Engineer: The target is a bacterial PqqD family protein: MVAFADRVAVPSHVLVRVLDGESVFLNLETERYFGLDETGTRMWQLLTSLPSIDAVYQQLLAEYEVDADLLRMNLEDLLQRLVTNGLLHVTPNNSGTPPAV

The starting binder is a nanobody, numbered sequentially rather than by an antibody scheme: EVQLVESGGGLVQPGGSLRLSCAASGFTSSISNRIHWVRRAPGKGEELVARINFHTGSTYYADSVKGRFTISADISKNTAYLQMNSLRVEDTAVYYCARPNMLYSYDDGRIAYEHWGQGTLVTVSS

Folding the sequences together gives this model.
């Protein structure tokens, strides 16, 4: 489970190639290969370019004509699978309590 | 619950044709719309035969079937089809439809699928 205020980082041991809107991943630590379909590839590109998972979610809502809860569930599932397979790290943007205003 | 139901298999002579169907249900929880046809023959591992993306119409075919097999989809019926022409004895296999996760892993060069149909037997014999 990840907080949407967080961001992600790509581990240095993960190689990624994007081909024709799909992606291939190699985890050099586990020597395992993965594929990511067109939808997952777009999610990955946004995750690695935007400052938070929430920003990614909001951008995807603008790009896809899809139920918001369905999109959120699919993004969460993808994130958990990427983390579990060592293909992403989730990095907190807030280290606990938000700053006082 | 997710279900994949294959049909259309049978016994056919070499050079004949068959059309397989894969009816999918319970897939309202995913925004990825891909169906793969995979076959398993005795003494051989599994082989990805063809795949289609329902949204884009993008297709892939194994070299062993290019020019003979055609994959298609009817989005309104949530059904994928595999038209198999010019069948050969080496096409004899149990044919499965499968739906990969958005992120899928490779195991021994093959995609590891989470959801499979029951399979439909295609026998090509004189």
């Amino acid at each position: 489970m990840v907080a949407f205020a967080d961001r992600v980082a790509v581990p240095s041991h993960v190689l990624v190639r994007v081909l024709d809107g799909e992606s291939v991943f190699l985890n050099l630590e586990t020597e395992r290969y993965f594929g990511l379909d067109e939808t997952g590839t777009r999610m990955w590109q946004l995750l690695t370019s935007l400052p938070s998972i929430d920003a990614v979610y909001q951008q995807l809502l603008a790009e896809y004509e899809v139920d918001a809860d369905l999109l959120r569930m699919n993004l969460e599932d993808l994130l958990q699978r990427l983390v579990t397979n060592g293909l992403l790290h989730v990095t907190p943007n807030n280290s606990g309590t938000p700053p006082a205003v | 619950e997710v279900q994949l139901v294959e049909s259309g298999g049978g016994l056919v002579q070499p050079g004949g044709s068959l059309r397989l169907s894969c009816a999918a249900s319970g897939f309202t929880s995913s925004i990825s719309n891909r169906i793969h046809w995979v076959r398993r023959a005795p003494g051989k591992g599994e082989e990805l035969v063809a795949r289609i993306n329902f949204h884009t119409g993008s297709t892939y075919y194994a070299d062993s079937v290019k020019g003979r097999f055609t994959i298609s989809a009817d989005i309104s019926k949530n059904t994928a089809y595999l038209q198999m022409n010019s069948l050969r004895v080496e096409d004899t296999a149990v044919y499965y439809c499968a739906r990969p996760n958005m992120l899928y892993s490779y195991d021994d060069g093959r995609i590891a699928y989470e959801h499979w149909g029951q399979g439909t037997l295609v026998t090509v014999s004189s």

How does it sit?

Analyst: Every structure and binding effect here is predicted by a model, not measured. In the binder's CDR3, M102, Y104 and Y106 form backbone hydrogen bonds with target D37, G35 and Y33, while L103 nestles among target L36, R81, L82 and L87. In CDR1, I31 rests against target T39, M43, L70 and N74. Binder R34 forms salt bridges with target E22 and E38, and binder E114 with target R81.

Engineer: The first candidate is S29D+N53S+D108P. S29 has a backbone hydrogen bond to target N74, N53 grazes E38, and D108 has no stable partner.

Analyst: Computed binding goes down sharply. D29 keeps the bond and P108 reaches target Y33, so the contacts don't explain the drop.

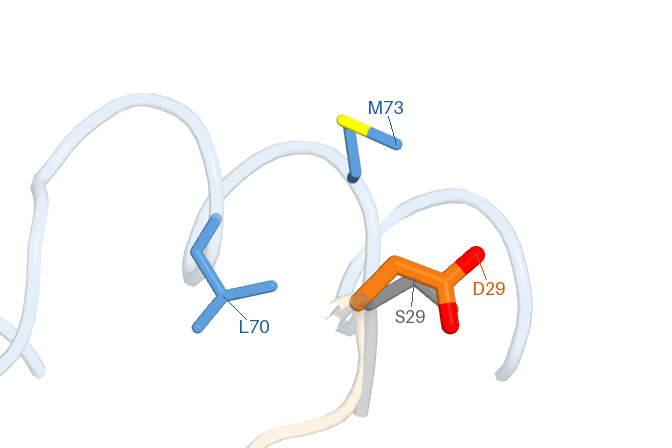
S29D beside target L70 and M73, with the old side chain gray, the new one orange and target residues blue. These views use one predicted model apiece and draw its polar contacts as dashes; the discussion ignores those that don't recur across predictions.

Engineer: What about T28P+S105E+A112V? T28 brushes target L70, S105 hydrogen-bonds to R32 and touches F34, and A112 makes no lasting contact.

Analyst: Computed binding goes up, making this the parent, the design that further substitutions build on. E105 forms a salt bridge with target R32. That charge pairing is the likeliest cause, since P28 and V112 have no steady partners.

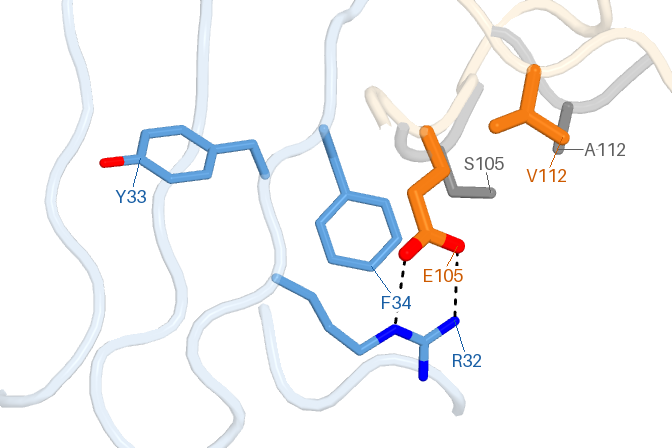
S105E and A112V, with target R32, Y33 and F34.

Engineer: Next is S29P+T56S+Y104N. S29 now lies against target L70, T56 skims E38, and Y104 covers G35 and L36.

Analyst: Up goes computed binding, and this becomes the parent. P29 meets target M73 and makes a backbone hydrogen bond to N74, while N104 retains only the backbone bond to G35. Proline may steady CDR1, though its effect isn't isolated.

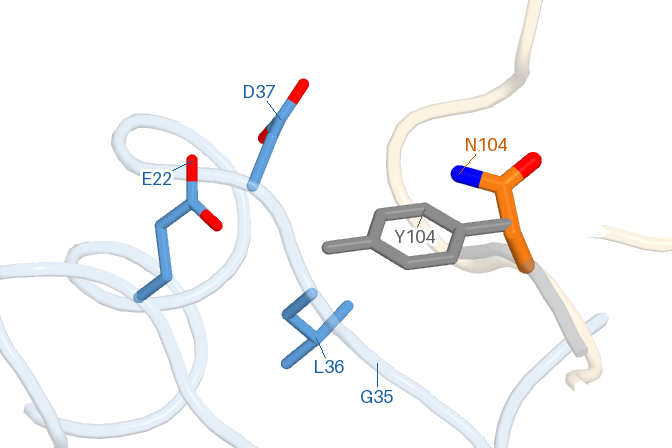
Y104N, with target E22, G35, L36 and D37.

Engineer: And L103I+N104L+Y106L? L103 contacts target F34, L36, R81, L82 and L87. N104 and Y106 pair with the target backbone, and Y106 also touches F34 and G35.

Analyst: Computed binding goes down. Both backbone bonds survive, but I103 exchanges target L87 for L78. Isoleucine branches nearer the backbone and may fit this hydrophobic pocket less well.

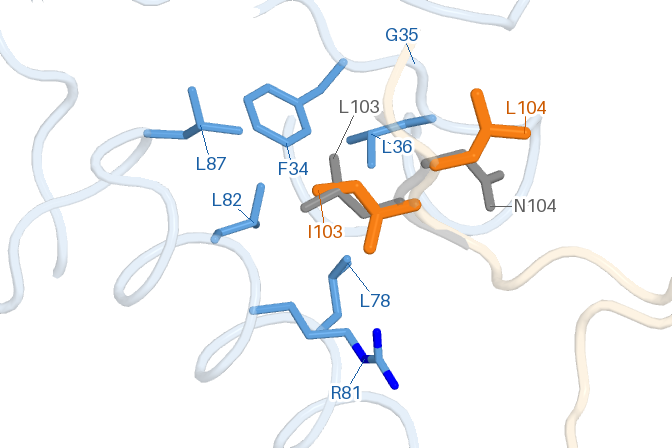
L103I and N104L, with target F34, L36, L78, R81, L82 and L87.

Engineer: How about I31D+L103F+Y106G? I31 touches target T39, V66, L70 and N74, L103 occupies the pocket, and Y106 lies along F34 and G35.

Analyst: Computed binding goes far down, and the binder can't be placed reliably. Charge on a greasy patch, a crowded pocket or a floppier loop could each contribute.

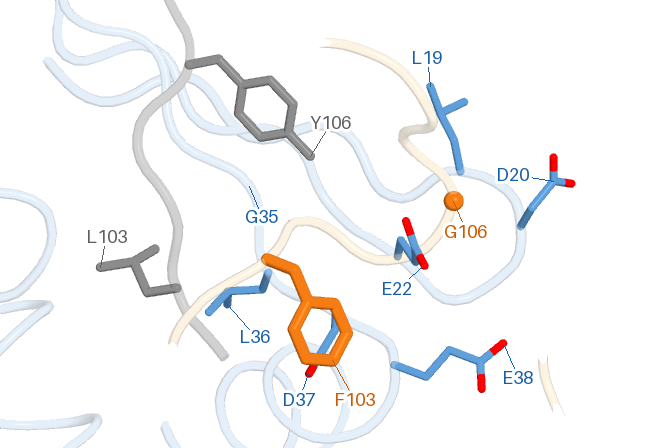
L103F and Y106G overlaid on the parent's pose, with target L19, D20, E22 and G35 through E38.

Engineer: Consider R34A+M102V+E105D. R34 pairs with target D37, M102 spans D37, T39, G40, M43, N74 and L78, and E105 pairs with R32.

Analyst: That sends computed binding steeply down. A34 loses contact and V102 packs only against target L78, though its backbone bond holds. D105 keeps its salt bridge, so the other two substitutions look more responsible.

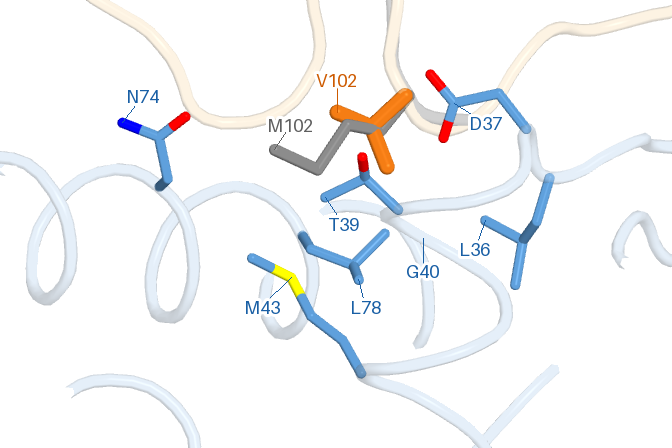
M102V, with target D37, T39, G40, M43, N74 and L78.

Engineer: What of S30L+N101P+Y106W? S30 grazes target L70 and N74, N101 grazes D37 and R81, and Y106 rests on F34 and G35.

Analyst: Computed binding goes down a long way. L30 meets target N74, W106 shifts onto Y33, and binder I31 and M102 both lose some packing. Proline may distort the loop just ahead of M102.

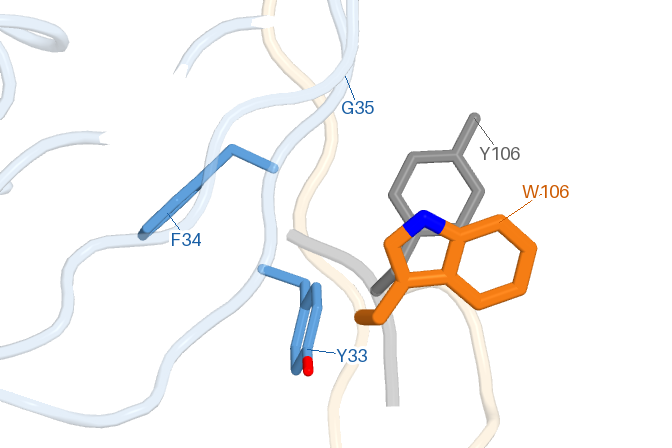
Y106W, with target Y33, F34 and G35.

Engineer: Then P29V+S32Y+M102R? P29 contacts target M73 and N74, S32 hydrogen-bonds to D37, and M102 reaches between the target's helices.

Analyst: Here computed binding goes down. R102 gains a salt bridge to target D37 and Y32 bonds to N74, but V29 disengages and I31 loses its backbone bond to N74. The new polar contacts apparently don't repay the disturbance to CDR1.

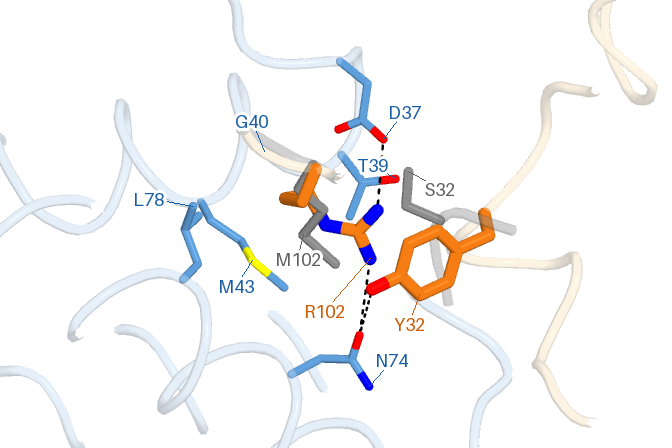
M102R and S32Y, with target D37, T39, G40, M43, N74 and L78.

Engineer: Take S30K+S32G+L103Y. S30 skims target L70 and N74, S32 bonds to D37, and L103 sits in the pocket.

Analyst: Computed binding goes down heavily. Y103 keeps the pocket contacts and adds a hydrogen bond to target N85, K30 stays peripheral, and G32 loses the D37 bond. That loss, or the cost of burying a larger, more polar side chain, may outweigh the gain.

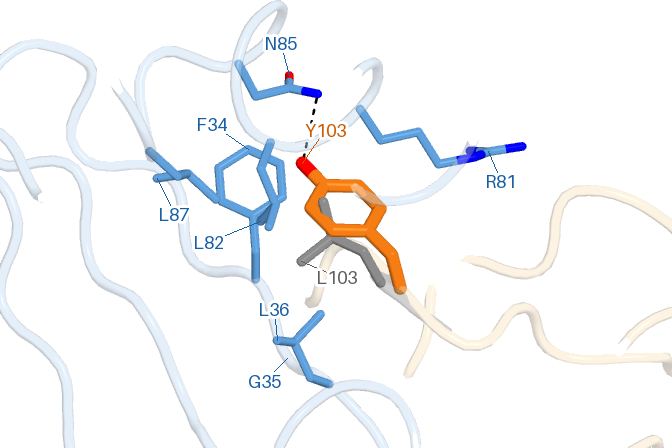
L103Y, with target F34, L36, R81, L82, N85 and L87.

Engineer: And H55Y+N104F+E105T? H55 brushes target V66, N104 bonds to the G35 backbone, and E105 pairs with R32.

Analyst: This takes computed binding down. Y55 has no stable partner and F104 adds packing against target G35 and L36, but T105 can't form the salt bridge, a plausible cause.

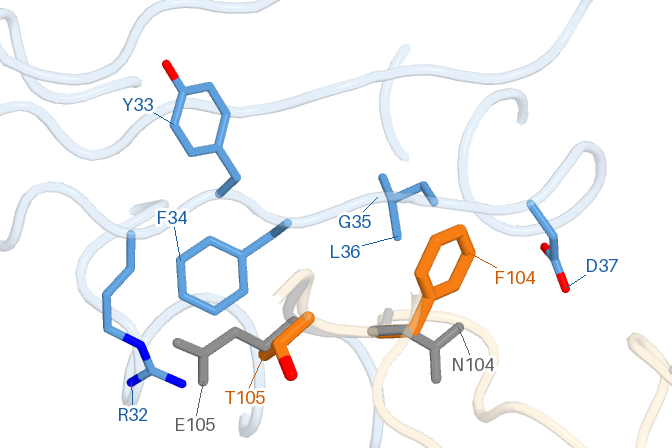
N104F and E105T, with target R32 through D37.

Engineer: What happens with S30A+S32N+R51Y? S30 lightly touches target L70 and N74, S32 bonds to D37, and R51 has a salt bridge to E22.

Analyst: Computed binding holds about level, and the parent stays. A30 changes little, N32 bonds to target T39 instead, and Y51 loses E22. The R51 bridge seems dispensable here, unless the other substitutions compensate.

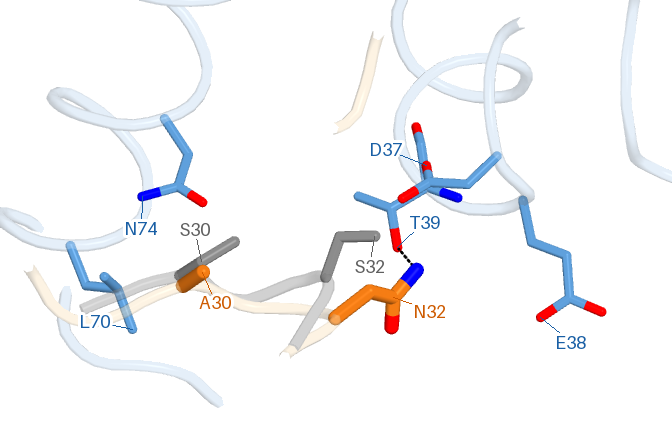
S32N and S30A, with target D37, E38, T39, L70 and N74.

Engineer: Now I31L+L103D+N104L. I31 lies on the patch around target L70, L103 is in the pocket, and N104 bonds to G35.

Analyst: Computed binding goes sharply down. L31 and L104 preserve the earlier contacts. D103 forms a salt bridge with target R81 but abandons F34, L36, L82 and L87, suggesting that charge can't replace hydrophobic packing there.

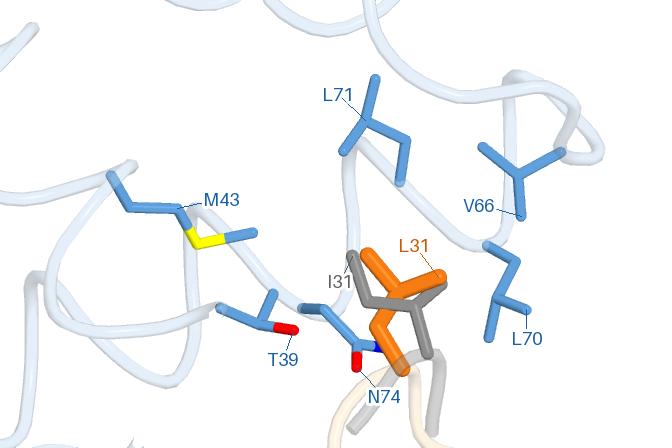
I31L, with target T39, M43, V66, L70, L71 and N74.

Engineer: How does F54L+H55Y+E105T fare? F54 has no regular partner, H55 grazes target V66, and E105 contacts R32 and F34.

Analyst: Down goes computed binding. L54 and Y55 make little or no contact, and T105 loses the bridge to target R32. Both candidates with T105 also carry Y55, so blaming the lost charge remains an inference.

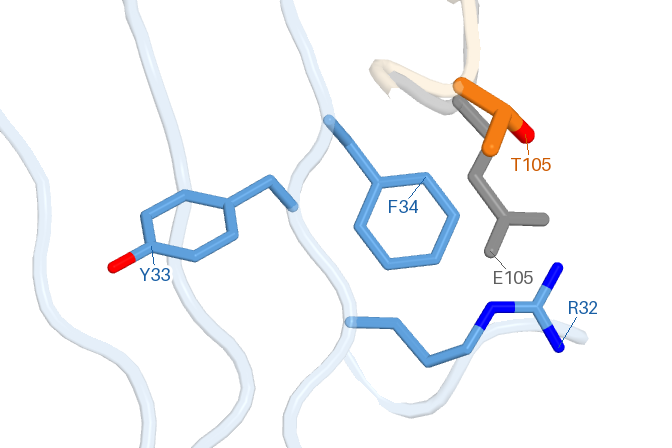
E105T, with target R32, Y33 and F34.

Engineer: And S30M+S56K+N104L? S30 skims target L70 and N74, S56 has no lasting contact, and N104 bonds to G35.

Analyst: Computed binding goes down. K56 gains a salt bridge to target E38, L104 rests on G35 and M30 stays marginal. However, binder M102 loses its backbone bond to target D37, which may matter more.

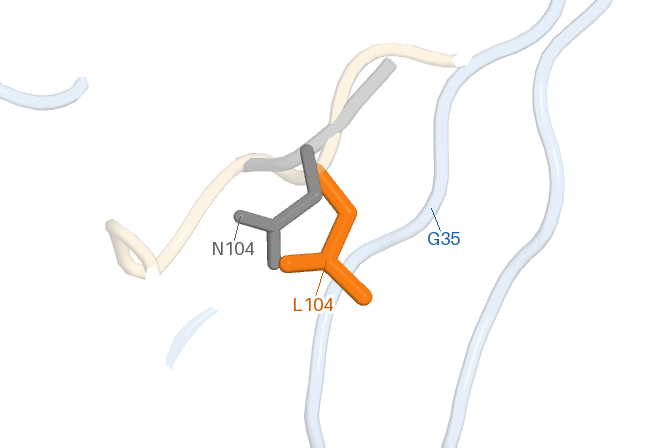
N104L, with target G35.

Engineer: What about S32G+L103I+Y106A? S32 bonds to target D37, L103 reaches L87 in the pocket, and Y106 covers F34 and G35.

Analyst: Computed binding goes down by a wide margin. G32 loses its bond, I103 trades target L87 for L78, and A106 touches only Y33. Several losses probably add up.

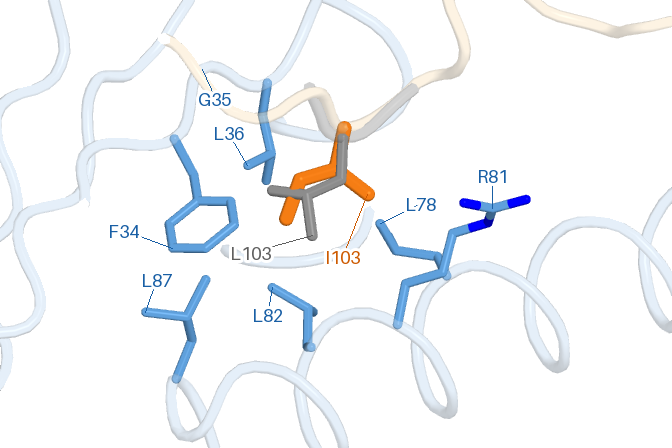
L103I, with target F34, L36, L78, R81, L82 and L87.

Engineer: Next is P100A+N104Y+Y106I. P100 has no stable contact, while N104 and Y106 follow the target strand from Y33 to G35.

Analyst: Computed binding goes up, and this is the new parent. Y104 packs against target G35 and L36, and I106 against Y33 and F34, with both backbone bonds intact. Binder R34 and N53 also engage target E38. A100 has no partner but might let the loop settle differently, so the credit can't be divided.

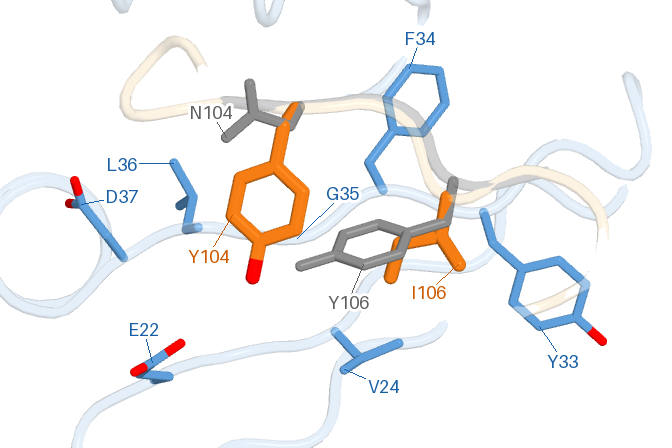
N104Y and Y106I, with target E22, V24 and Y33 through D37.

Engineer: Then S32G+N101T+L103I? S32 bonds to target D37, N101 leans on R81, and L103 contacts L36, R81, L82 and L87.

Analyst: Computed binding goes far down. T101 gains a hydrogen bond to target R81, but G32 loses its bond, I103 loses L87, and binder R34 and N53 release target E38. All three candidates with G32 fall steeply, hinting that a polar side chain helps there, although each also replaces L103.

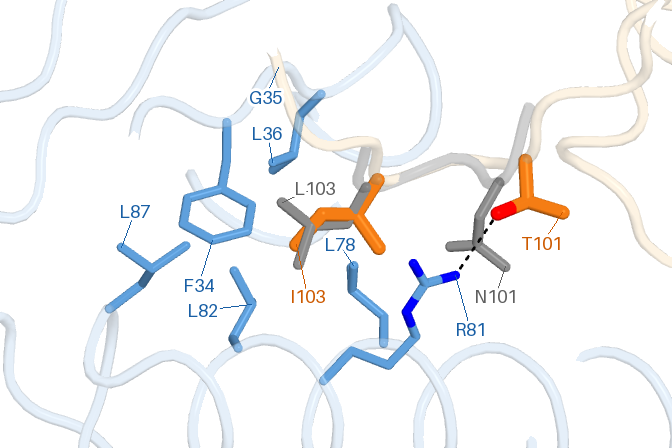
L103I and N101T, with target L36, L78, R81, L82 and L87.

Engineer: Consider I31V+S32N+Y104E. I31 contacts target T39, M43, V66, L70 and N74, S32 bonds to D37, and Y104 covers G35 and L36.

Analyst: That drives computed binding down sharply. V31 reaches only target L70 and N74, N32 finds no partner, and E104 keeps just its backbone bond. Salt bridges from binder R34 to E38 and R51 to E22 also vanish. Thinner packing and an extra acid near acidic target residues may both hurt.

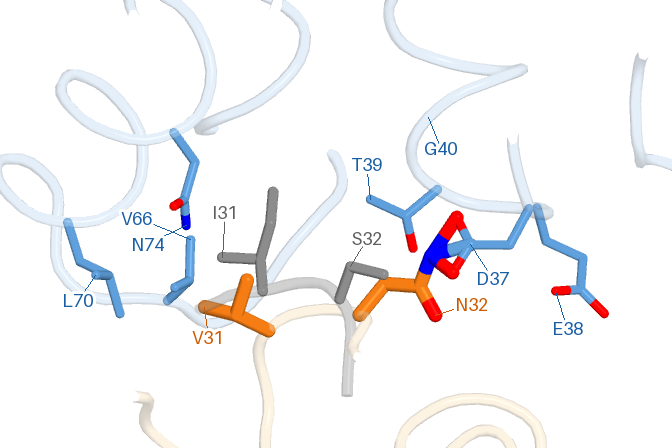
I31V and S32N, with target D37, E38, T39, V66, L70 and N74.

Engineer: And S32Q+R34Y+N53L? S32 bonds to target D37, R34 pairs with E22 and E38, and N53 bonds to E38.

Analyst: Computed binding goes down. Q32 bonds to target T39, Y34 offers E38 a hydrogen bond in place of the salt bridges, and L53 loses contact. Neutral side chains probably complement this acidic patch less well.

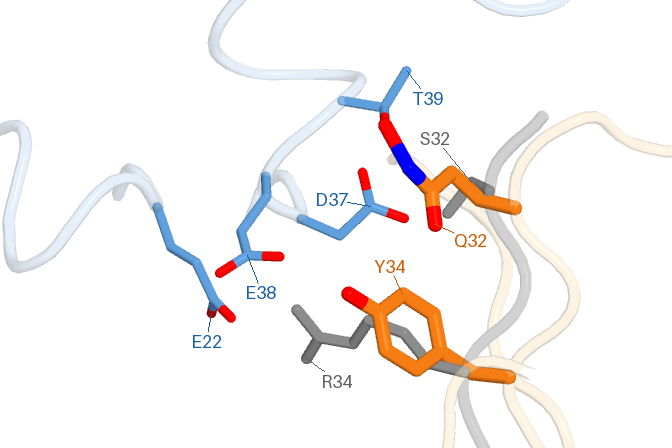
R34Y and S32Q, with target E22, D37, E38 and T39.

Engineer: Which design comes out best overall?

Analyst: The one carrying T28P+S29P+T56S+P100A+S105E+Y106I+A112V, with Y104 restored. Its modelled interface is confident, and computed binding is far above the start. Its sequence is: EVQLVESGGGLVQPGGSLRLSCAASGFPPSISNRIHWVRRAPGKGEELVARINFHSGSTYYADSVKGRFTISADISKNTAYLQMNSLRVEDTAVYYCARANMLYEIDDGRIVYEHWGQGTLVTVSS

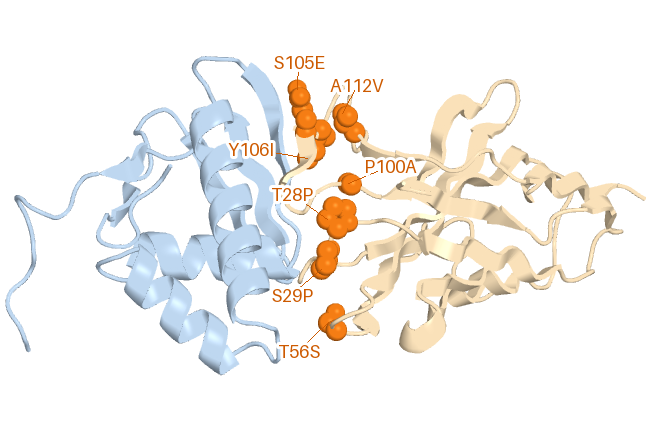
The final complex, with the target pale blue, the binder pale orange and side chains that differ from the start as orange spheres.

Engineer: So what does this target want from a binder?

Analyst: The predictions favor a CDR3 whose backbone at 102, 104 and 106 pairs with target D37, G35 and Y33. Side-chain preferences are inferences, since substitutions come in groups. They point to hydrophobic anchors on the binder: leucine at 103 for the pocket, methionine at 102, and isoleucine at 31 against the helices. Tyrosine at 104 with isoleucine at 106 suits the strand, though asparagine with tyrosine also appears in an improved design.

Around that core, the predictions favor binder E105 facing target R32, binder R34 facing target E22 and E38, and a small hydrogen-bonding residue at 32 near target D37. They argue against replacing L103, putting glycine at 32, shrinking the anchors, neutralizing 34 or 105, or gaining a peripheral salt bridge at the expense of backbone pairing.